Researcher: The target is an acyltransferase from Cyanobacteriota: MQTAQDKKLRYQICCEKLPLAVYREVAAHLRQVEGVETGLIPQQSQHFDYTQSQVGGLWVEYSEQVNPGARQQVDRILAYYSDRFGPWEPS

The starting binder is a nanobody: QVQLQQSGGGLVQAGGSLRLSCAASGRTLSVLIIGWFRQAPGKEREFVGGIKWSSGGTTYADSVRGRFTISRDDAKATVYLQMNSLKPEDTAVYYCATWSAFITDYSAEYASIWGQGTQVTVSS

Computed backbone of the complex, before any changes:
Amino acid sequence: MQTAQDKKLRYQICCEKLPLAVYREVAAHLRQVEGVETGLIPQQSQHFDYTQSQVGGLWVEYSEQVNPGARQQVDRILAYYSDRFGPWEPS
Amino acid sequence: QVQLQQSGGGLVQAGGSLRLSCAASGRTLSVLIIGWFRQAPGKEREFVGGIKWSSGGTTYADSVRGRFTISRDDAKATVYLQMNSLKPEDTAVYYCATWSAFITDYSAEYASIWGQGTQVTVSS
């Protein structure tokens, strides 16, 4: 019986052409939310392209005990950047 | 913060139709799914369907697919649930709810904000 261990909730997202500095800013804000982990996902490219970001997205993970307030705060942060830089897409 | 105000509901005979409304307010709609759960007496809340605010993409539970349609009015920030071909089994309290658009598990535990609920009763 696994009642003492809840499944972690995790997703990956990207924002087209978002600069590395902005990805790092987003991650910094997300890490401040209790129960939330996040990290950057390296850009997957078969050849060098200096006009593209070195980051292909970020992942977000909630602890199994995170409350709805943490999820709402993450959504608020993501919406702020989406309003400025374009939509987040699943990746 | 997002707030939800529901309207609609009521009593209808089997085979009939109703439309529920869920007016949303707040700054985070672009990253949310807004949709409905329902709860019949003595049962857990079950997912009915939802709409991604950003794209308009919809998802439905198998039990209502083909009979229920979700749409939105961007100007009014309102989501609609059109319920057709209603059956007595559809009798429940219907709750509008939100959750993150990137969470694909539609369990009620992942909903963040809930409307007040509205009764739908389908008589045979």
């Amino acid at each position: 019986m696994q009642t003492a261990q809840d499944k972690k909730l995790r997703y990956q997202i990207c924002c087209e052409k978002l600069p590395l500095a902005v990805y790092r800013e987003v991650a910094a804000h997300l890490r401040q939310v209790e129960g939330v982990e996040t990290g950057l996902i390296p850009q997957q490219s078969q050849h060098f392209d200096y006009t593209q970001s070195q980051v292909g997205g970020l992942w977000v993970e909630y602890s199994e005990q995170v409350n709805p307030g943490a999820r709402q705060q993450v959504d608020r942060i993501l919406a702020y950047y989406s309003d400025r830089f374009g939509p987040w897409e699943p990746s | 913060q997002v707030q939800l105000q529901q309207s609609g509901g009521g009593l209808v005979q089997a085979g009939g139709s109703l439309r529920l409304s869920c007016a949303a307010s707040g700054r985070t709609l672009s990253v949310l799914i807004i949709g409905w759960f329902r709860q019949a007496p003595g049962k857990e809340r079950e997912f009915v369907g939802g709409i991604k605010w950003s794209s308009g993409g919809t998802t439905y539970a198998d039990s209502v697919r083909g009979r229920f349609t979700i749409s939105r009015d961007d100007a009014k920030a309102t989501v609609y649930l059109q319920m057709n071909s209603l059956k007595p089994e559809d009798t429940a309290v219907y709750y509008c709810a939100t959750w993150s658009a990137f969470i694909t598990d539609y369990s009620a535990e992942y909903a963040s904000i809930w409307g007040q609920g509205t009764q739908v009763t389908v008589s045979s």

How does it sit?

Modeller: All structures and outcomes here are computed, not measured. Numbering is sequential along each chain, not antibody-style. The binder's CDR1 loop lies against a target helix, with Thr28, Val31 and Leu32 covering the stretch from Asp75 to Ala79. In CDR3, Ser100 hydrogen-bonds to target Asp75, while Phe102 and Ile103 reach a hydrophobic patch including Leu9 and Tyr11. Binder residues 109 to 113 run past target Arg71 and Gln72. Each candidate is compared with the parent, the best design so far.

Researcher: How does arginine in place of the binder's Ser100 affect recognition?

Modeller: Predicted recognition suffers badly. Serine's hydrogen bond to target Asp75 gives way to no reliable pose at all. Arginine could pair with aspartate in principle, but is probably too long here.

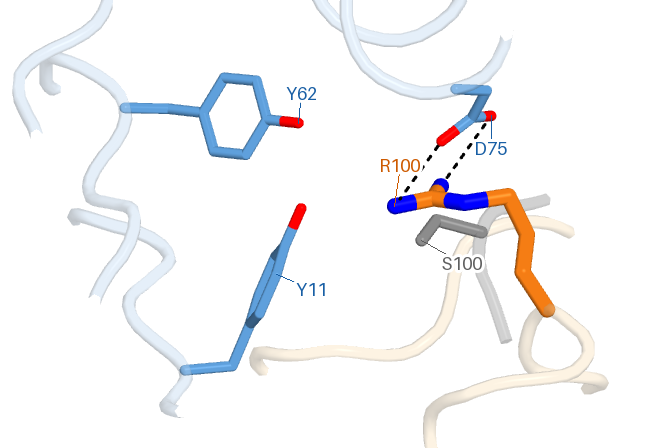
Arginine in place of Ser100 near target Tyr11, Tyr62 and Asp75, with the old side chain gray, the new one orange and target residues blue. Each close-up shows one of several predicted models, with close polar atoms joined by dashes; the discussion ignores those that don't recur across predictions.

Researcher: Does glycine in place of Ser112 raise, lower or preserve binding?

Modeller: It lowers predicted binding. Serine rests against target Gln72 and hydrogen-bonds to it through the backbone, whereas glycine only grazes that area. Added flexibility may loosen the loop.

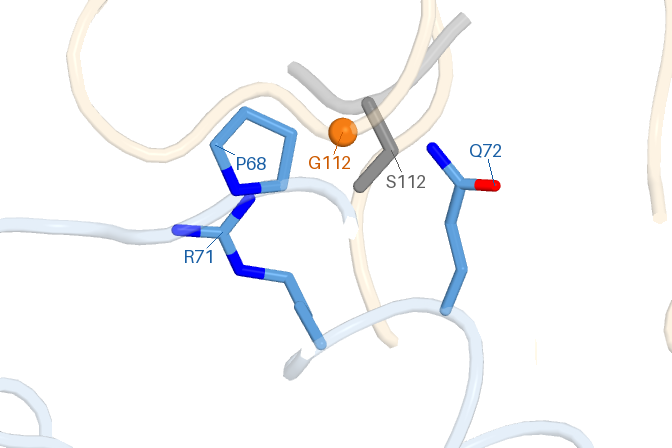
Glycine in place of Ser112, beside target Pro68, Arg71 and Gln72.

Researcher: If the parent acquires histidine in place of Phe102 and methionine in place of Glu109, which way does binding move?

Modeller: Sharply downward, the prediction says. The parent's Phe102 nestles among target Tyr11, Ile13, Leu78 and Trp88, and Glu109's backbone bonds to Arg71; the candidate has no dependable pose. Polar histidine may suit that greasy patch poorly, but the edits aren't separated.

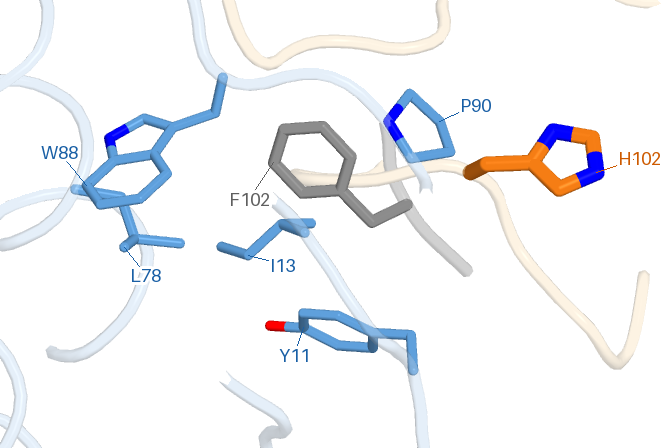
Histidine in place of Phe102, with target Tyr11, Ile13, Leu78 and Trp88.

Researcher: Which binds more tightly, the parent or a candidate with alanine in place of Glu109 and glycine in place of Ser112?

Modeller: The parent is expected to. Alanine keeps the backbone bond to target Arg71, and binder Thr28 gains contact with Asp75, but glycine again loses the hold on Gln72. That could suffice to explain the drop.

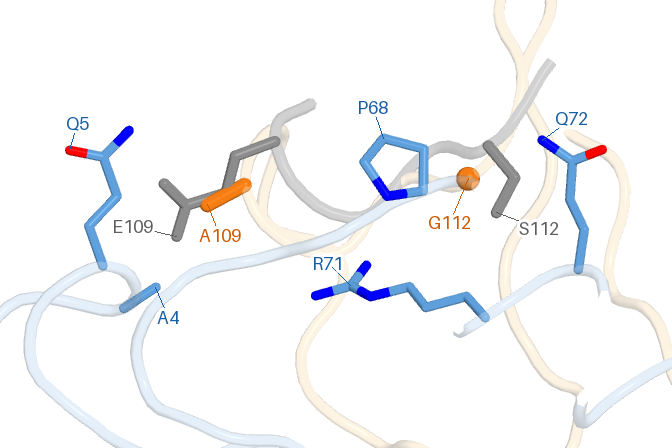
Alanine in place of Glu109 and glycine in place of Ser112, near target Arg71 and Gln72.

Researcher: Is a candidate with tryptophan in place of Ile103 predicted to bind more strongly?

Modeller: No, far more weakly. Isoleucine fits against target Leu9 and Tyr11, while tryptophan leaves the pose uncertain. Both are hydrophobic, so bulk or shape is the likely problem.

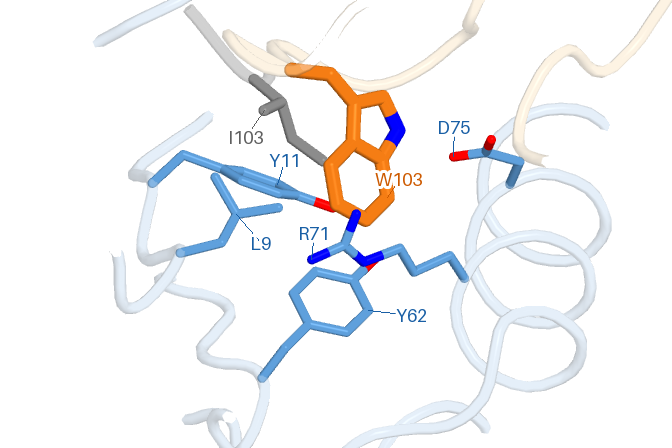
Tryptophan in place of Ile103, near target Leu9, Tyr11 and Tyr62.

Researcher: What does threonine in place of Ile33 do to recognition?

Modeller: Predicted recognition improves, and this becomes the parent. Neither residue at this CDR1 position touches the target consistently, so contacts don't explain the gain.

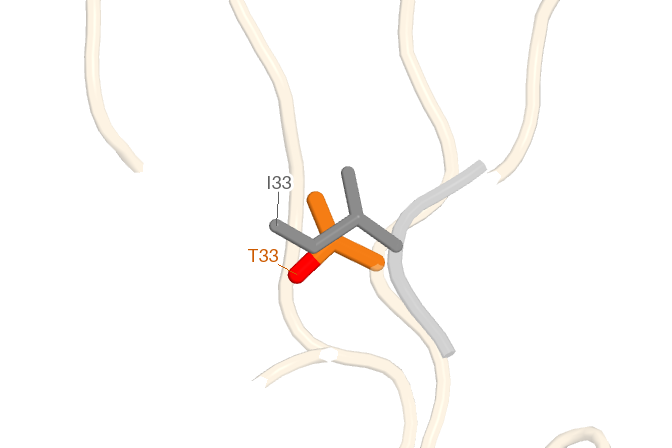
Threonine in place of Ile33, with no target residue close enough to draw.

Researcher: Would lysine in place of Tyr110 raise, lower or preserve binding?

Modeller: It lowers computed binding steeply. Lysine touches target Leu9, as tyrosine does, and bonds to Arg71 through its backbone. But although binder Thr28 gains contact with Asp75, Leu32 and Ser100 lose theirs, and Ser112 stops resting on Gln72. The ring may help position the loops.

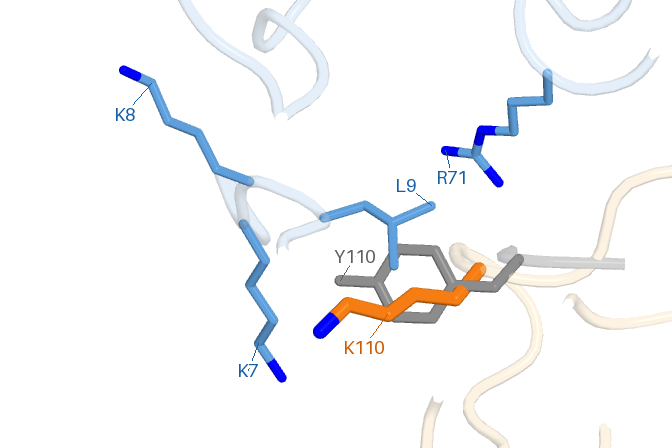
Lysine in place of Tyr110, near target Lys8, Leu9 and Arg71.

Researcher: Suppose the parent acquires isoleucine in place of Thr28. Where does binding go?

Modeller: Upward in the prediction, so the edit is kept. Threonine lies on target Arg76 and Ala79, yet isoleucine makes no lasting contact. Instead, binder Leu29 takes over that surface and Arg27 forms a salt bridge with target Asp83. The benefit seems to come from CDR1 rearranging.

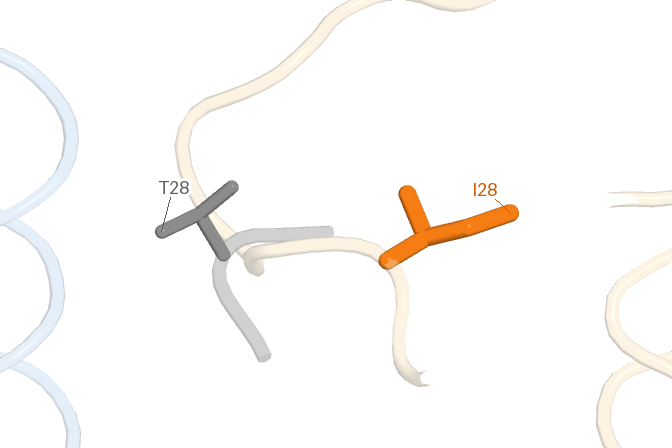
Isoleucine in place of Thr28, with the old binder laid onto the new pose and no target residue close enough to draw.

Researcher: Compare threonine in place of Phe102 with the parent. Which binds more tightly?

Modeller: The parent, by a wide predicted margin. Threonine still meets target Tyr11 and Ile13 but no longer reaches Leu78 or Trp88. The patch appears to need a large nonpolar side chain.

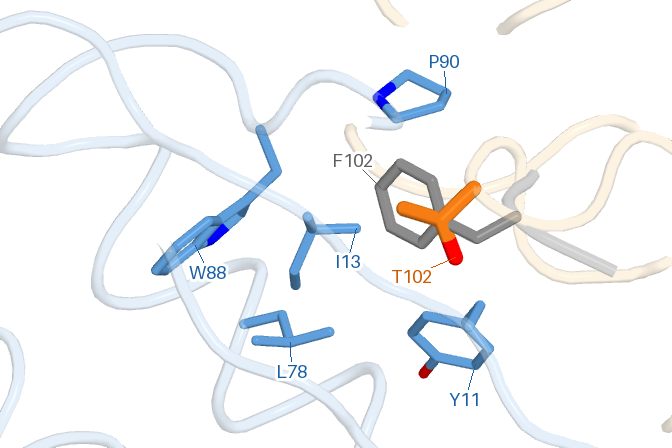
Threonine in place of Phe102, with target Tyr11, Ile13, Leu78 and Trp88.

Researcher: Does arginine in place of Ser112 strengthen predicted binding?

Modeller: No, it weakens it greatly. Serine sits against target Gln72, but with arginine no convincing pose emerges. A positive charge near target Arg71 may be unwelcome.

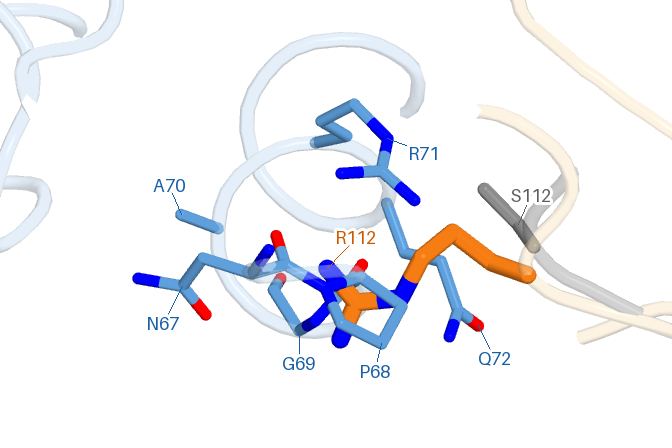
Arginine in place of Ser112, laid onto the parent's pose near target Pro68, Arg71 and Gln72.

Researcher: Help me understand how isoleucine in place of Val31 affects recognition.

Modeller: Modelled recognition suffers severely. Valine touches target Asp75, Leu78 and Ala79. Isoleucine loses Leu78, and binder Ser100 loses its bond to Asp75. Even an extra methyl group seems to disturb this snug fit.

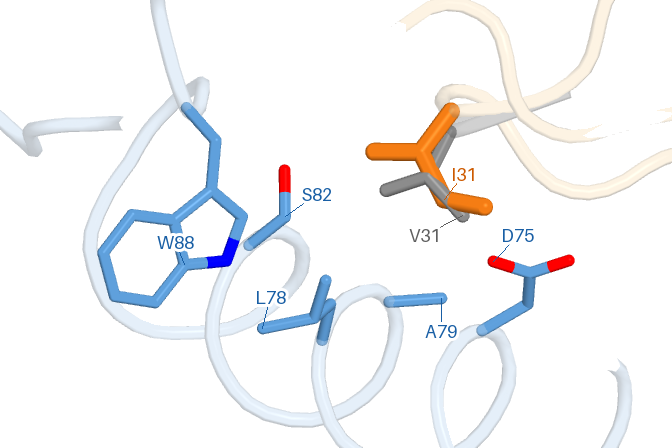
Isoleucine in place of Val31, against target Asp75, Leu78 and Ala79.

Researcher: Is binding raised, lowered or preserved by tryptophan in place of Ser112?

Modeller: Lowered, according to the prediction. Tryptophan keeps contact with target Gln72, but neighbouring binder Ala111 loses its backbone bond to Arg71. The large ring may nudge the loop aside.

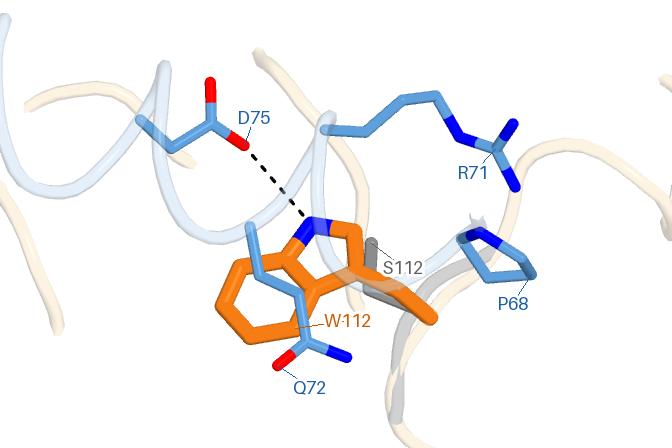
Tryptophan in place of Ser112, beside target Arg71, Gln72 and Asp75.

Researcher: If the parent takes asparagine in place of Ser100 and threonine in place of Ile113, which way does binding move?

Modeller: It is expected to rise, and both edits carry forward. Asparagine keeps the hydrogen bond to target Asp75 and also bonds to and rests on Tyr11. Binder Phe102 trades Leu78 for Glu89 and Pro90. Position 113 only brushes Gln72 either way. The amide bridge is a plausible cause, though neither edit is isolated.

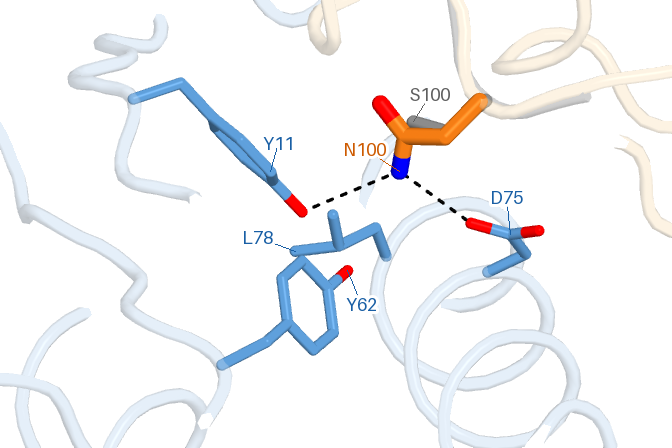
Asparagine in place of Ser100, with target Tyr11, Tyr62 and Asp75.

Researcher: Which binds more tightly, the parent or a candidate with tyrosine in place of Ser112?

Modeller: Neither; their predictions look equivalent, so serine stays. Tyrosine lies against target Gln72 and Asp75 and hydrogen-bonds to the latter, and binder Asn100 also packs against Asp75. Losing serine's backbone bond to Gln72 may offset those gains.

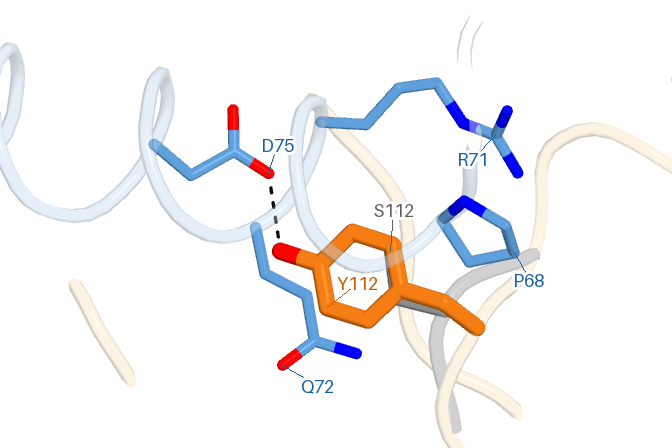
Tyrosine in place of Ser112, beside target Gln72 and Asp75.

Researcher: With arginine in place of Leu32 and histidine in place of Thr113, is predicted binding stronger?

Modeller: No, much weaker. In the parent, Leu32 leans on target Asp75 and Thr113 skims Gln72; the candidate finds no trustworthy pose. Arginine may crowd the helix despite its complementary charge, but either edit could be responsible.

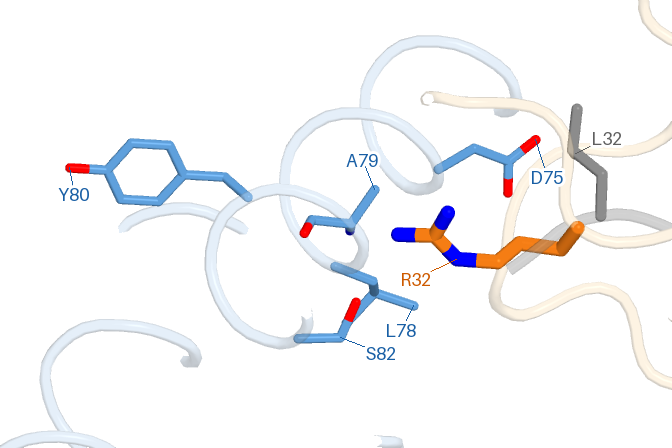
Arginine in place of Leu32, laid onto the parent's pose near target Asp75, Leu78 and Ala79.

Researcher: How do alanine in place of Glu109 and tryptophan in place of Ser112 affect recognition?

Modeller: Predicted recognition suffers. Alanine preserves the backbone bond to target Arg71. Tryptophan spreads over Arg71, Gln72 and Asp75 and hydrogen-bonds to Asp75, but the backbone bond to Gln72 goes. Broader contact need not mean a better fit.

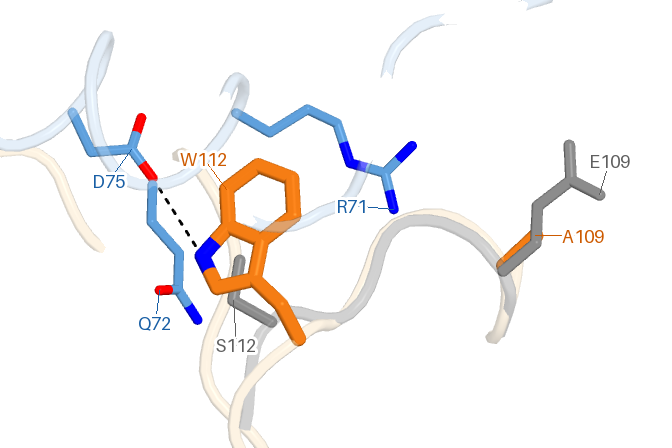
Alanine in place of Glu109 and tryptophan in place of Ser112, with target Arg71, Gln72 and Asp75.

Researcher: Do tryptophan in place of Ser112 and isoleucine in place of Thr113 raise, lower or preserve binding?

Modeller: They lower modelled binding. Tryptophan covers target Gln72 and Asp75 without serine's backbone bond, and isoleucine loses threonine's faint touch on Gln72. Tryptophan is the likelier cause, since it also falls short alone on an earlier parent.

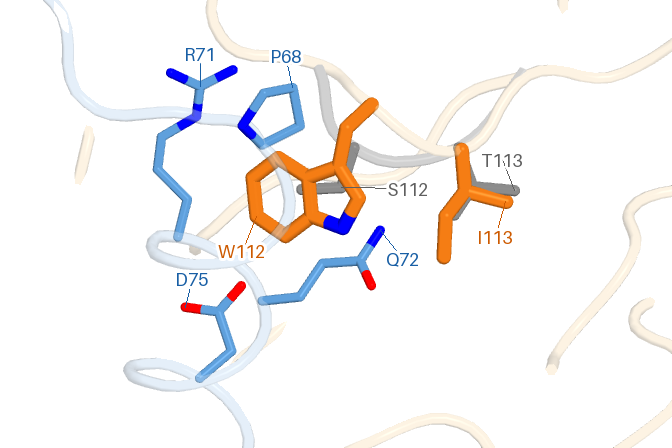
Tryptophan in place of Ser112 and isoleucine in place of Thr113, near target Gln72 and Asp75.

Researcher: Which design comes out best overall?

Modeller: The one carrying Ile28, Thr33, Asn100 and Thr113: QVQLQQSGGGLVQAGGSLRLSCAASGRILSVLTIGWFRQAPGKEREFVGGIKWSSGGTTYADSVRGRFTISRDDAKATVYLQMNSLKPEDTAVYYCATWNAFITDYSAEYASTWGQGTQVTVSS

It is predicted to bind far better than the start, with a confident interface that also includes hydrogen bonds from binder Gln1 to target Gln72 and from Ser30 to Ser82.

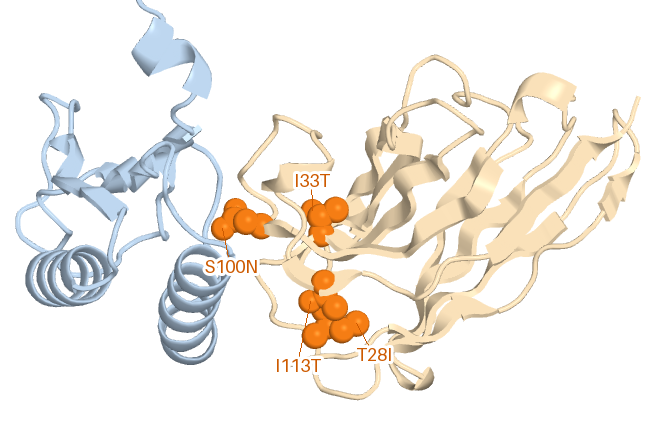
The final complex, with the target pale blue, the binder pale orange and side chains differing from the start as orange spheres.

Researcher: What does this target want from a binder?

Modeller: The predictions favor closely fitted hydrophobic side chains: phenylalanine at binder position 102 against target Tyr11, Ile13 and Trp88, isoleucine at 103 and tyrosine at 110 against Leu9, and Leu29, Val31 and Leu32 along the helix. They favor a compact polar residue at 100 that bonds to target Asp75, and Arg27 placed to reach Asp83. Binder residues 109, 111 and 112 hold target Arg71 and Gln72 through the backbone, with serine or tyrosine doing best at 112. The predictions argue against extra bulk at 31 or 103, a small polar residue at 102, glycine or tryptophan at 112, and long, positively charged side chains at 100, 110 or 112.